# Mutating an antibody Fv against a nucleotidyl transferase domain

The target is a polymerase nucleotidyl transferase domain-containing protein from Acidobacteriota.

Target sequence: MRTALDAIRENRDAILRIAAKYGALQVRVIGSVARGQARPDSDVDFLVTWREGTSLLDQAALILELEKLLGRKVDIASDGWVKPSIRESVYRDAIAL

Starting Fv, with heavy chain (HC) and light chain (LC) each numbered sequentially: VH: QVQLQQSGPELVRPGVSVKISCKGSGYTFTDYFMHWVKQSHAESLEWIGVINPDLGITNYNQKFKDKATMTVDISSSTAYLELARLTSEDSAIYYCARESEYSTALDYWGQGTLVTVSS VL: DIVMTQTPKFLLVSAGDKVTITCKASQSIRNYLTWYQQKPGQSPKLLIYYAGNRYTGVPDRFTGSGYGTDFTFTISTVQAEDLAVYFCQQGYGHPSTFGGGTKVEIK

The two are predicted to dock like this:
Amino acid sequence: MRTALDAIRENRDAILRIAAKYGALQVRVIGSVARGQARPDSDVDFLVTWREGTSLLDQAALILELEKLLGRKVDIASDGWVKPSIRESVYRDAIAL
Amino acid sequence: QVQLQQSGPELVRPGVSVKISCKGSGYTFTDYFMHWVKQSHAESLEWIGVINPDLGITNYNQKFKDKATMTVDISSSTAYLELARLTSEDSAIYYCARESEYSTALDYWGQGTLVTVSS
Amino acid sequence: DIVMTQTPKFLLVSAGDKVTITCKASQSIRNYLTWYQQKPGQSPKLLIYYAGNRYTGVPDRFTGSGYGTDFTFTISTVQAEDLAVYFCQQGYGHPSTFGGGTKVEIK
Repeated sequence: MRTALDAIRENRDAILRIAAKYGALQVRVIGSVARGQARPDSDVDFLVTWREGTSLLDQAALILELEKLLGRKVDIASDGWVKPSIRESVYRDAIAL
Repeated sequence: QVQLQQSGPELVRPGVSVKISCKGSGYTFTDYFMHWVKQSHAESLEWIGVINPDLGITNYNQKFKDKATMTVDISSSTAYLELARLTSEDSAIYYCARESEYSTALDYWGQGTLVTVSS
Repeated sequence: DIVMTQTPKFLLVSAGDKVTITCKASQSIRNYLTWYQQKPGQSPKLLIYYAGNRYTGVPDRFTGSGYGTDFTFTISTVQAEDLAVYFCQQGYGHPSTFGGGTKVEIK
């Protein structure tokens, strides 16, 4: 059976192209998908490293485009803006695309 | 017991700069993002931006990027907001507010610093 | 910017009345909606986070609901101490934006 992570990796080039349009330097998969624990209703969570000076207003637009591409709800965490309570687990689980 | 204590009111002339302080106590200062909010009148709140005190990185509302500079001094657990080249439009109450650990909500607010710009 | 349209701007009510305040976002903010209370001469105080979760120590008469673009805040039985301006704030997009506020006065 194909995992949620496998489905995301099949779209790797499109994800990276869309993210780069909004100033992303790196995209990693985090959360339940990265851990292999995704449920049918789970969001796909990405950790994004942004180019310096990039407007975070583009985050909402990036989410919408990735949701259209992947057919799933998407959330984005920004590198440097991960809350301390979850920081260790987020970075430990992160898988580069 | 969490407390954000801001510096006192400022009465200044146009064209000068002012630097407002916000001292956090009762919590680990670098563990929480700090926001700044402008209140021009009773029914007008505007978000200025947010700073991560641990890394010193900032995100500004574009409206304020040429007006406001946010910094921190970790050793004193103090956040700062500097407002440049003041005009009468900058007269307002300025708040620091801490972002909650588990949401985007601002769970503790400073008492506010009144800035009055008079010609 | 995501525009938060808050209505009504003003309410004059009697103690015991139900108060209903709405915020409408110009685009979906999911449930990233916060409600604050600001009493005269005070700083804003967190009441409701993530659209419907009461913050610690907030009385049960304060409730929130909504998802996407339409959000409602309710005071089930208003008390004299609830005289304040109430604000919504979206925390989904940057810049974060506030509603225009609702002033609640008690006769």

Every structure here is a computer model, and every effect on binding is predicted from those models rather than measured.

Mutant 1. With lysine in place of LC Tyr92 and valine in place of LC Gly93, the Fv is a better predicted binder. Tyr92 only grazes the target's Ala60 and Ile63, whereas Lys92 lies against Ile63, forms salt bridges with Glu67 and Asp75, and hydrogen-bonds to the Val74 backbone. Val93 adds light contact with the neighbouring target helix. LC Arg30 gives up target Glu67 and Val74 and gains Asp43. A positive charge plausibly suits this acidic patch, though neither mutation is tested alone. This becomes the baseline.

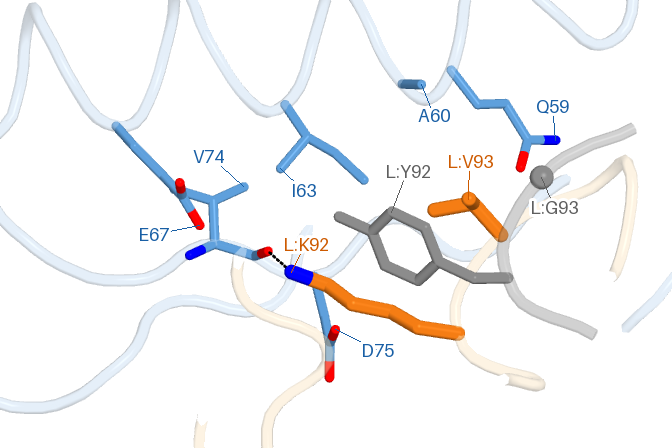
LC Lys92 and Val93 near target Ile63, Glu67, Val74 and Asp75, with old side chains gray, new ones orange and target residues blue. These views use one predicted model apiece and draw its polar contacts as dashes; only those that persist from model to model count as bonds in the text.

Mutant 2. Glutamate in place of HC Asp54, lysine in place of LC Arg30 and isoleucine in place of LC His94 come out behind in the prediction. Glu54 reaches the target's Arg87, and Ile94 keeps the histidine's contact with Leu56. Arg30, however, pairs with target Asp43, Asp45 and Asp75, while Lys30 holds only Asp43. The reduced charge pairing may outweigh the new salt bridge in this combination. The baseline stands.

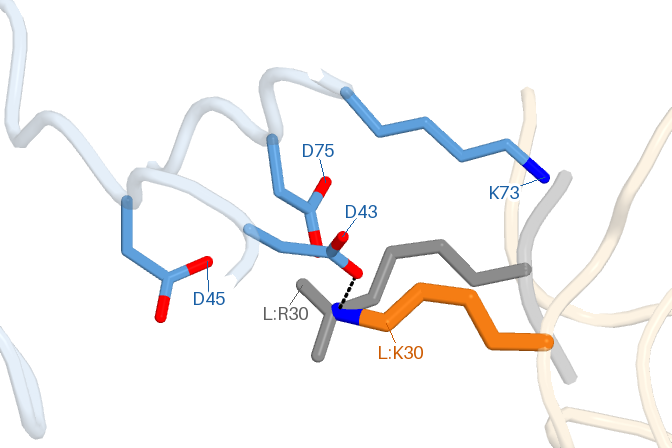
Lysine in place of LC Arg30, with target Asp43, Asp45, Lys73 and Asp75.

Mutant 3. Serine in place of HC Asn52, histidine in place of HC Tyr102 and alanine in place of LC Ser28 give a poorer predicted binder. Ser52 still touches the target's Trp81 but lacks the asparagine's hydrogen bond to the Gly80 backbone, presumably because it is shorter. His102 loses a faint contact with target Lys83, and Ala28 leaves Lys73. Any of these losses could contribute, and none of the mutations is kept.

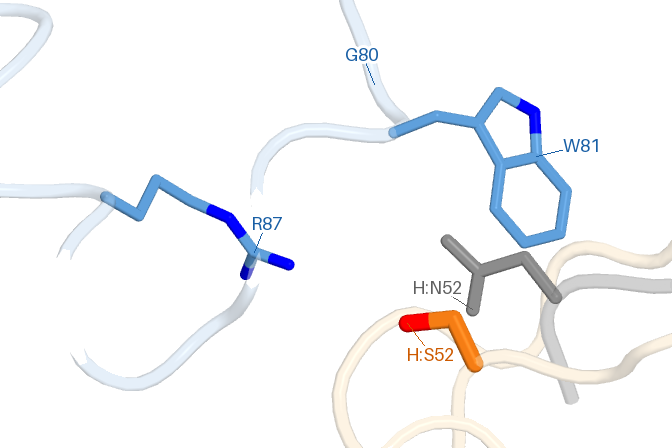
Serine in place of HC Asn52, with target Gly80, Trp81 and Arg87.

Mutant 4. The Fv with leucine in place of HC Phe33 and asparagine in place of HC Ser100 comes out far behind in the prediction. In the baseline, Phe33 rests against the target's Trp81 and Lys83, and the Ser100 backbone hydrogen-bonds to Lys83. The mutant cannot be placed reliably on the target, so its contacts are unknown. Leucine may be a poor substitute for a flat ring, or asparagine may disturb its loop. Both are dropped.

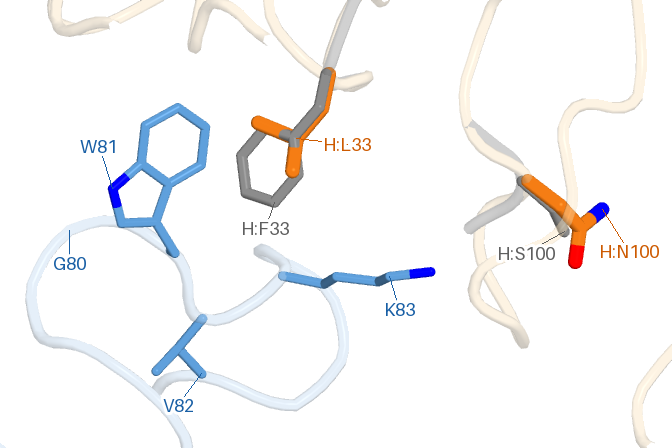
HC Leu33 and Asn100 laid onto the baseline pose, beside target Gly80 to Lys83.

Mutant 5. Tyrosine in place of HC Phe33, together with leucine in place of LC Val93, makes a much poorer predicted binder. Tyr33 stays on the target's Trp81 and adds hydrogen bonds to the Trp81 and Val82 backbone, but leaves Lys83. Leu93 meets target Gln59, Ala60 and Ile63 more fully than valine does. Elsewhere, HC Glu99 no longer lies against Lys83, and LC Tyr32 loses close contact with Asp75. Extra bulk may be unsettling the neighbours, so added contacts need not mean a better fit. The baseline is unchanged.

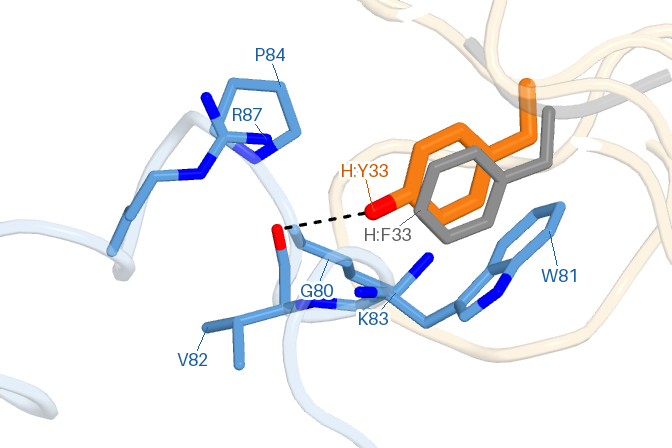
Tyrosine in place of HC Phe33, with target Gly80 to Pro84 and Arg87.

Mutant 6. This mutant has glutamate in place of HC Asp31, glycine in place of HC Phe33 and lysine in place of HC Glu101, and it falls far behind in the prediction. No dependable model of the complex emerges. In the baseline, Asp31 skims the target's Pro84 and Glu101 touches Ser85. Glycine removes the ring that meets Trp81, and lysine brings a like charge toward the Lys83 loop. Either could be costly, and all three are discarded.

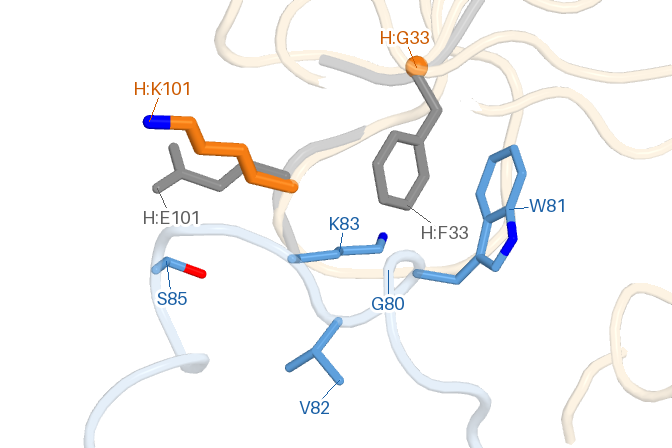
HC Gly33 and Lys101 laid onto the baseline pose, near target Trp81, Lys83 and Ser85.

Mutant 7. Phenylalanine in place of HC Glu101 and isoleucine in place of LC Gln27 yield a poorer predicted binder. Both broaden their contacts: Phe101 adds the target's Pro84 and a backbone hydrogen bond to Ser85, and Ile27 adds Ala60 to Leu64. Yet HC Phe33 and Glu99 both lose close contact with target Lys83. Gains at the edges may be coming at the expense of that lysine. Neither mutation is retained.

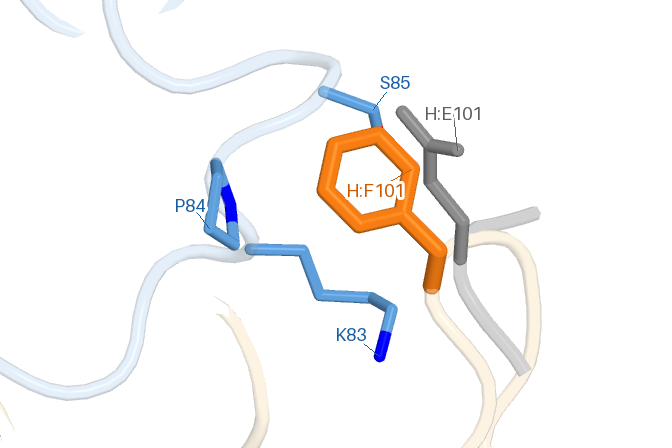
Phenylalanine in place of HC Glu101, with target Lys83, Pro84 and Ser85.

Mutant 8. With tyrosine in place of HC Asp31 and alanine in place of HC Asn52, the design comes out behind in the prediction. Tyr31 makes only the glancing contact with target Pro84 that aspartate makes. Ala52 keeps Trp81 but has no side-chain group to bond with the Gly80 backbone. Mutant 3 loses the same bond, which suggests that the amide of Asn52 is useful. The baseline stays.

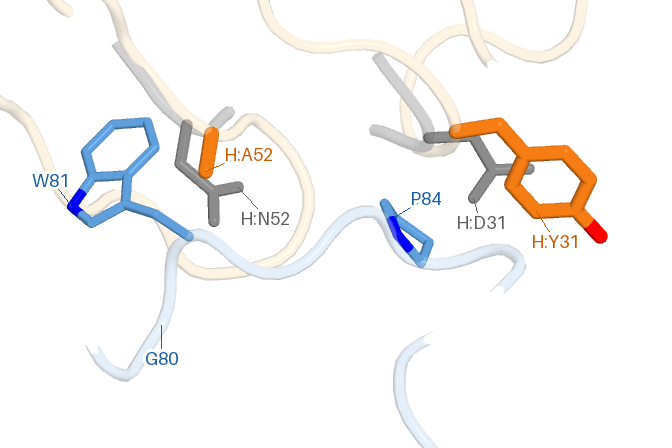
HC Ala52 and Tyr31, with target Gly80, Trp81 and Pro84.

Mutant 9. Aspartate in place of HC Tyr102, lysine in place of LC Arg30 and isoleucine in place of LC His94 come out ahead in the prediction. Asp102, like the tyrosine, only brushes the target's Lys83. Lys30 gives up Asp45 but pairs with Asp43 and Asp75 and lies along Lys73. Ile94 trades contact with target Leu56 for a backbone hydrogen bond to Gln59. The same LC mutations appear in mutant 2, so the different outcome traces to adding Asp102, retaining HC Asp54, or both. All three enter the baseline.

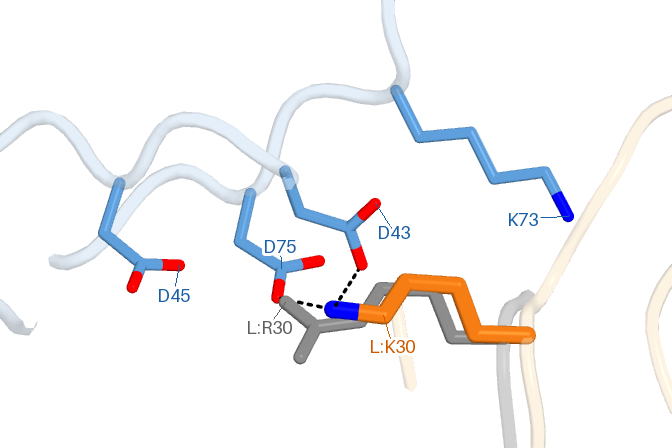
Lysine in place of LC Arg30, with target Asp43, Asp45, Lys73 and Asp75.

Mutant 10. Methionine in place of HC Ile51, glutamine in place of HC Asp102 and methionine in place of LC Gln27 produce a far poorer predicted binder. Position 51 stays marginal to the target's Trp81, and Gln102 slips away from Lys83. The clearest change is at LC 27, where glutamine touches target Ala60 and Leu64 and hydrogen-bonds to the Ala60 backbone, while methionine makes no lasting contact. LC Tyr32 also loses its bond to Asp75, suggesting a looser LC grip. The mutations are dropped.

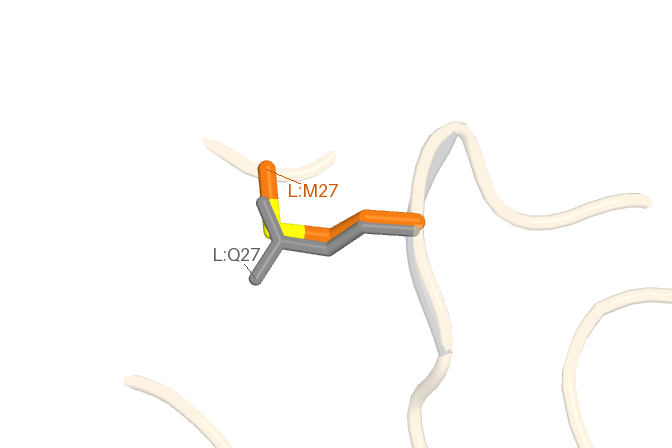
Methionine in place of LC Gln27, with the old binder laid onto the new pose and no target residue near enough to draw.

Mutant 11. Tyrosine in place of LC Lys92 and phenylalanine in place of LC Ile94 put the Fv behind in the prediction. Tyr92 keeps the bond to the target's Val74 backbone, touches Ile63 and hydrogen-bonds to Asp75, but cannot form the salt bridge with Glu67. Phe94 reaches target Leu56 and loses the bond to Gln59. With mutant 1, this hints that the acidic patch prefers a charge to a neutral ring at 92. The baseline holds.

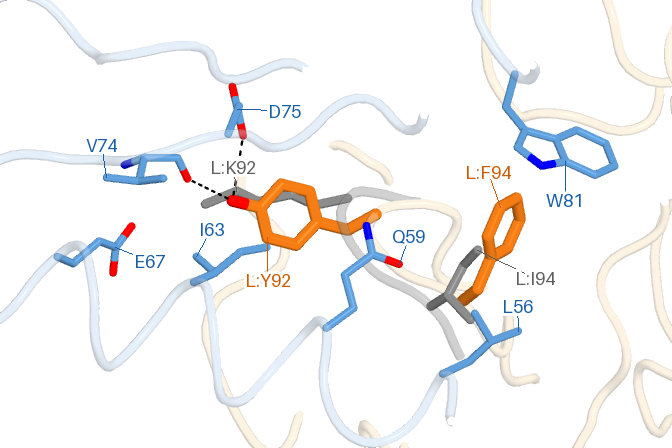
LC Tyr92 and Phe94, with target Leu56, Gln59, Ile63, Glu67, Val74 and Asp75.

Mutant 12. The design with threonine in place of HC Phe33 and asparagine in place of LC Lys30 is a much poorer predicted binder. Its position on the target is too uncertain for contacts to be read. Threonine is probably too small to cover the target's Trp81 as the ring does, and neutral asparagine cannot replace the salt bridges to Asp43 and Asp75. The effects cannot be separated, and neither mutation is kept.

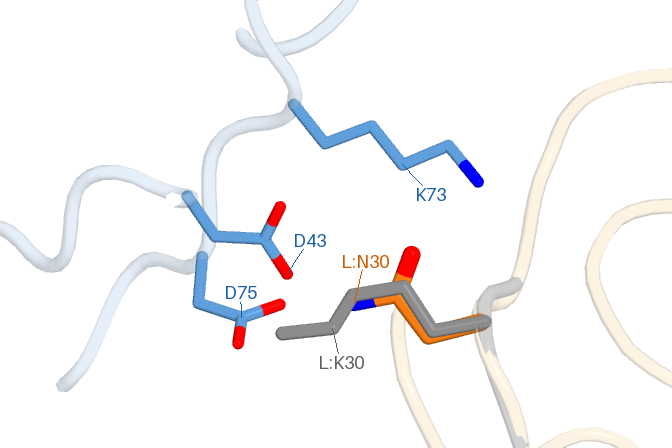
Asparagine in place of LC Lys30, laid onto the baseline pose beside target Asp43, Lys73 and Asp75.

Mutant 13. Isoleucine in place of HC Asp102 and threonine in place of LC Pro95 give a better predicted binder. Ile102 remains at the fringe of the target's Lys83, so a negative charge there appears dispensable. Thr95 reaches target Leu57, where proline has no stable contact. HC Gln62 also meets Leu57 and LC Ile94 gains Trp81, although LC Lys92 lets go of Glu67. Fuller coverage of this nonpolar surface may explain the gain. Both mutations join the baseline.

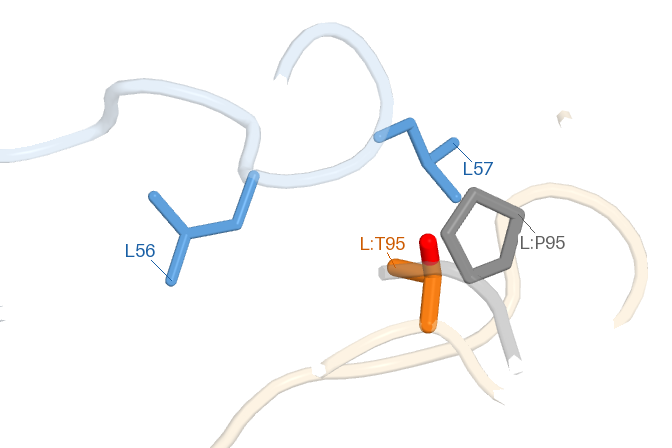
Threonine in place of LC Pro95, with target Leu56 and Leu57.

Mutant 14. Glycine in place of LC Val93 and asparagine in place of LC Ile94 come out far behind in the prediction. Gly93 loses the valine's contact with target Gln59. Asn94 keeps Trp81 but loses Leu56 and the backbone bond to Gln59, and HC Gln62 leaves Leu57. A more flexible, more polar loop probably fits this largely hydrophobic surface less well. The baseline remains.

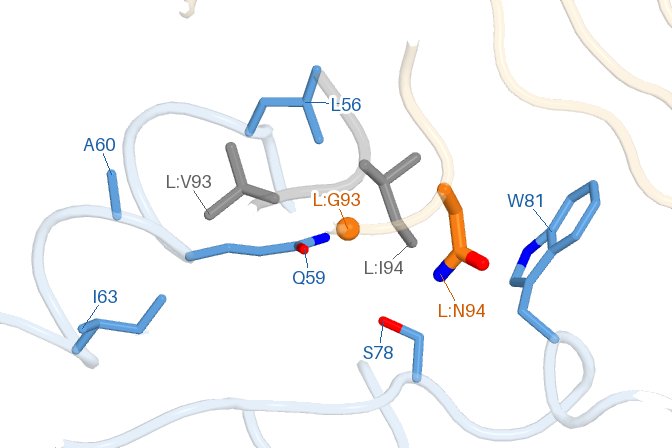
LC Gly93 and Asn94, with target Leu56, Gln59, Ala60, Ile63 and Trp81.

Mutant 15. With glycine in place of HC Glu99 and leucine in place of LC Val93, the Fv is a far poorer predicted binder. Glu99 lies against the target's Lys83 and forms a salt bridge with it, and glycine does neither. The Fv shifts on the target: Leu93 ends up faintly touching Lys83, and the HC loses Leu56, Leu57 and Ser85. Glu99 may anchor the orientation, although Leu93 also features in mutant 5 and could share the blame. Both are discarded.

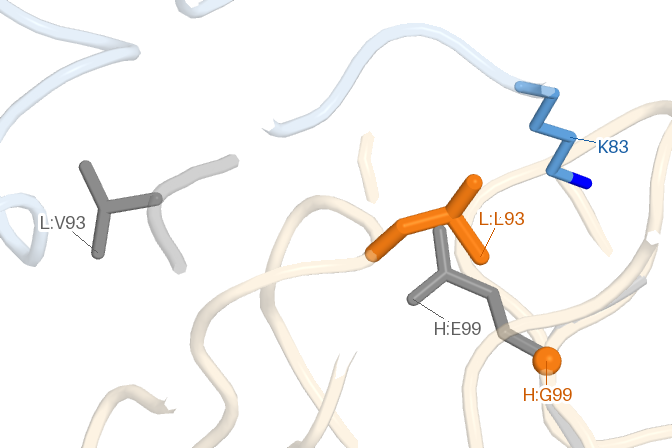
HC Gly99 and LC Leu93 with target Lys83, the old binder laid onto the new pose.

Mutant 16. Proline in place of HC Ser103 and arginine in place of LC Val93 leave the design far behind in the prediction. Pro103 touches the target's Lys83 but loses the backbone hydrogen bond to it, perhaps because proline constrains the loop and has no backbone NH. Arg93 contacts target Ile63 instead of Gln59, while HC Gln62 loses Leu57 and LC Ile2 loses Ala60. The long charged side chain may fit poorly against this helix. Neither is carried forward.

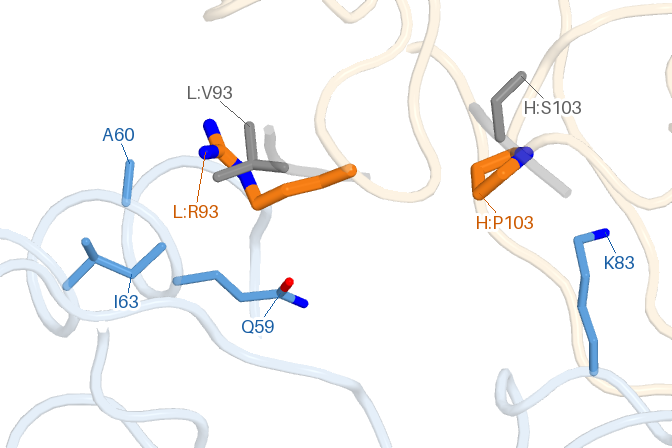
LC Arg93 and HC Pro103, with target Gln59, Ala60, Ile63 and Lys83.

The best design overall is mutant 13, a far better predicted binder than the starting Fv, with a confidently modelled interface. It carries HC Ile102 and LC Lys30, Lys92, Val93, Ile94 and Thr95.

Final sequence: VH: QVQLQQSGPELVRPGVSVKISCKGSGYTFTDYFMHWVKQSHAESLEWIGVINPDLGITNYNQKFKDKATMTVDISSSTAYLELARLTSEDSAIYYCARESEISTALDYWGQGTLVTVSS VL: DIVMTQTPKFLLVSAGDKVTITCKASQSIKNYLTWYQQKPGQSPKLLIYYAGNRYTGVPDRFTGSGYGTDFTFTISTVQAEDLAVYFCQQGKVITSTFGGGTKVEIK

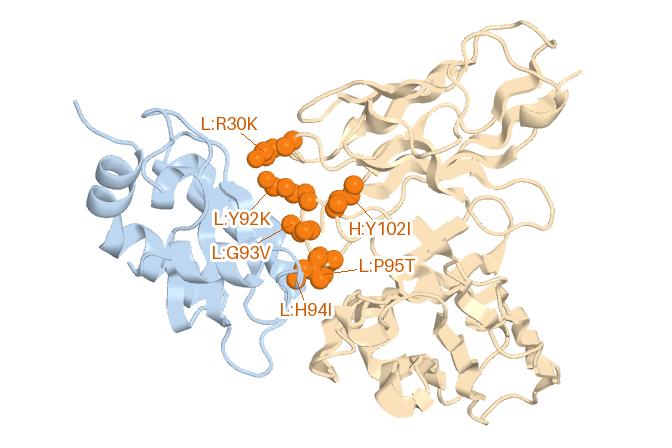
The final complex, with the target pale blue, the binder pale orange and side chains that differ from the start as orange spheres.

Because the mutations always come in groups, what this target wants is inferred from recurring patterns. Around the target's Gly80 to Lys83 loop, the predictions favor phenylalanine at HC 33 against Trp81, supported by nonpolar HC Val50 and Ile57, and asparagine at HC 52 for the Gly80 backbone. Target Lys83 is best met by acidic HC Glu99 and backbone hydrogen bonds from HC Ser100 and Ser103. At the target's Asp43 and Asp75, the predictions favor positive side chains at LC 30 and 92. Along the helical stretch from target Leu56 to Leu64, they favor glutamine at LC 27 and compact, branched side chains at LC 93 to 95: valine, isoleucine and threonine.

The predictions argue against replacing HC Phe33, even with tyrosine, against glycine, leucine or arginine at LC 93, and against loosening the hold of HC Glu99 on target Lys83. They give no reason to pursue a salt bridge from HC 54 to target Arg87, since every mutant that gains one comes out behind in the prediction.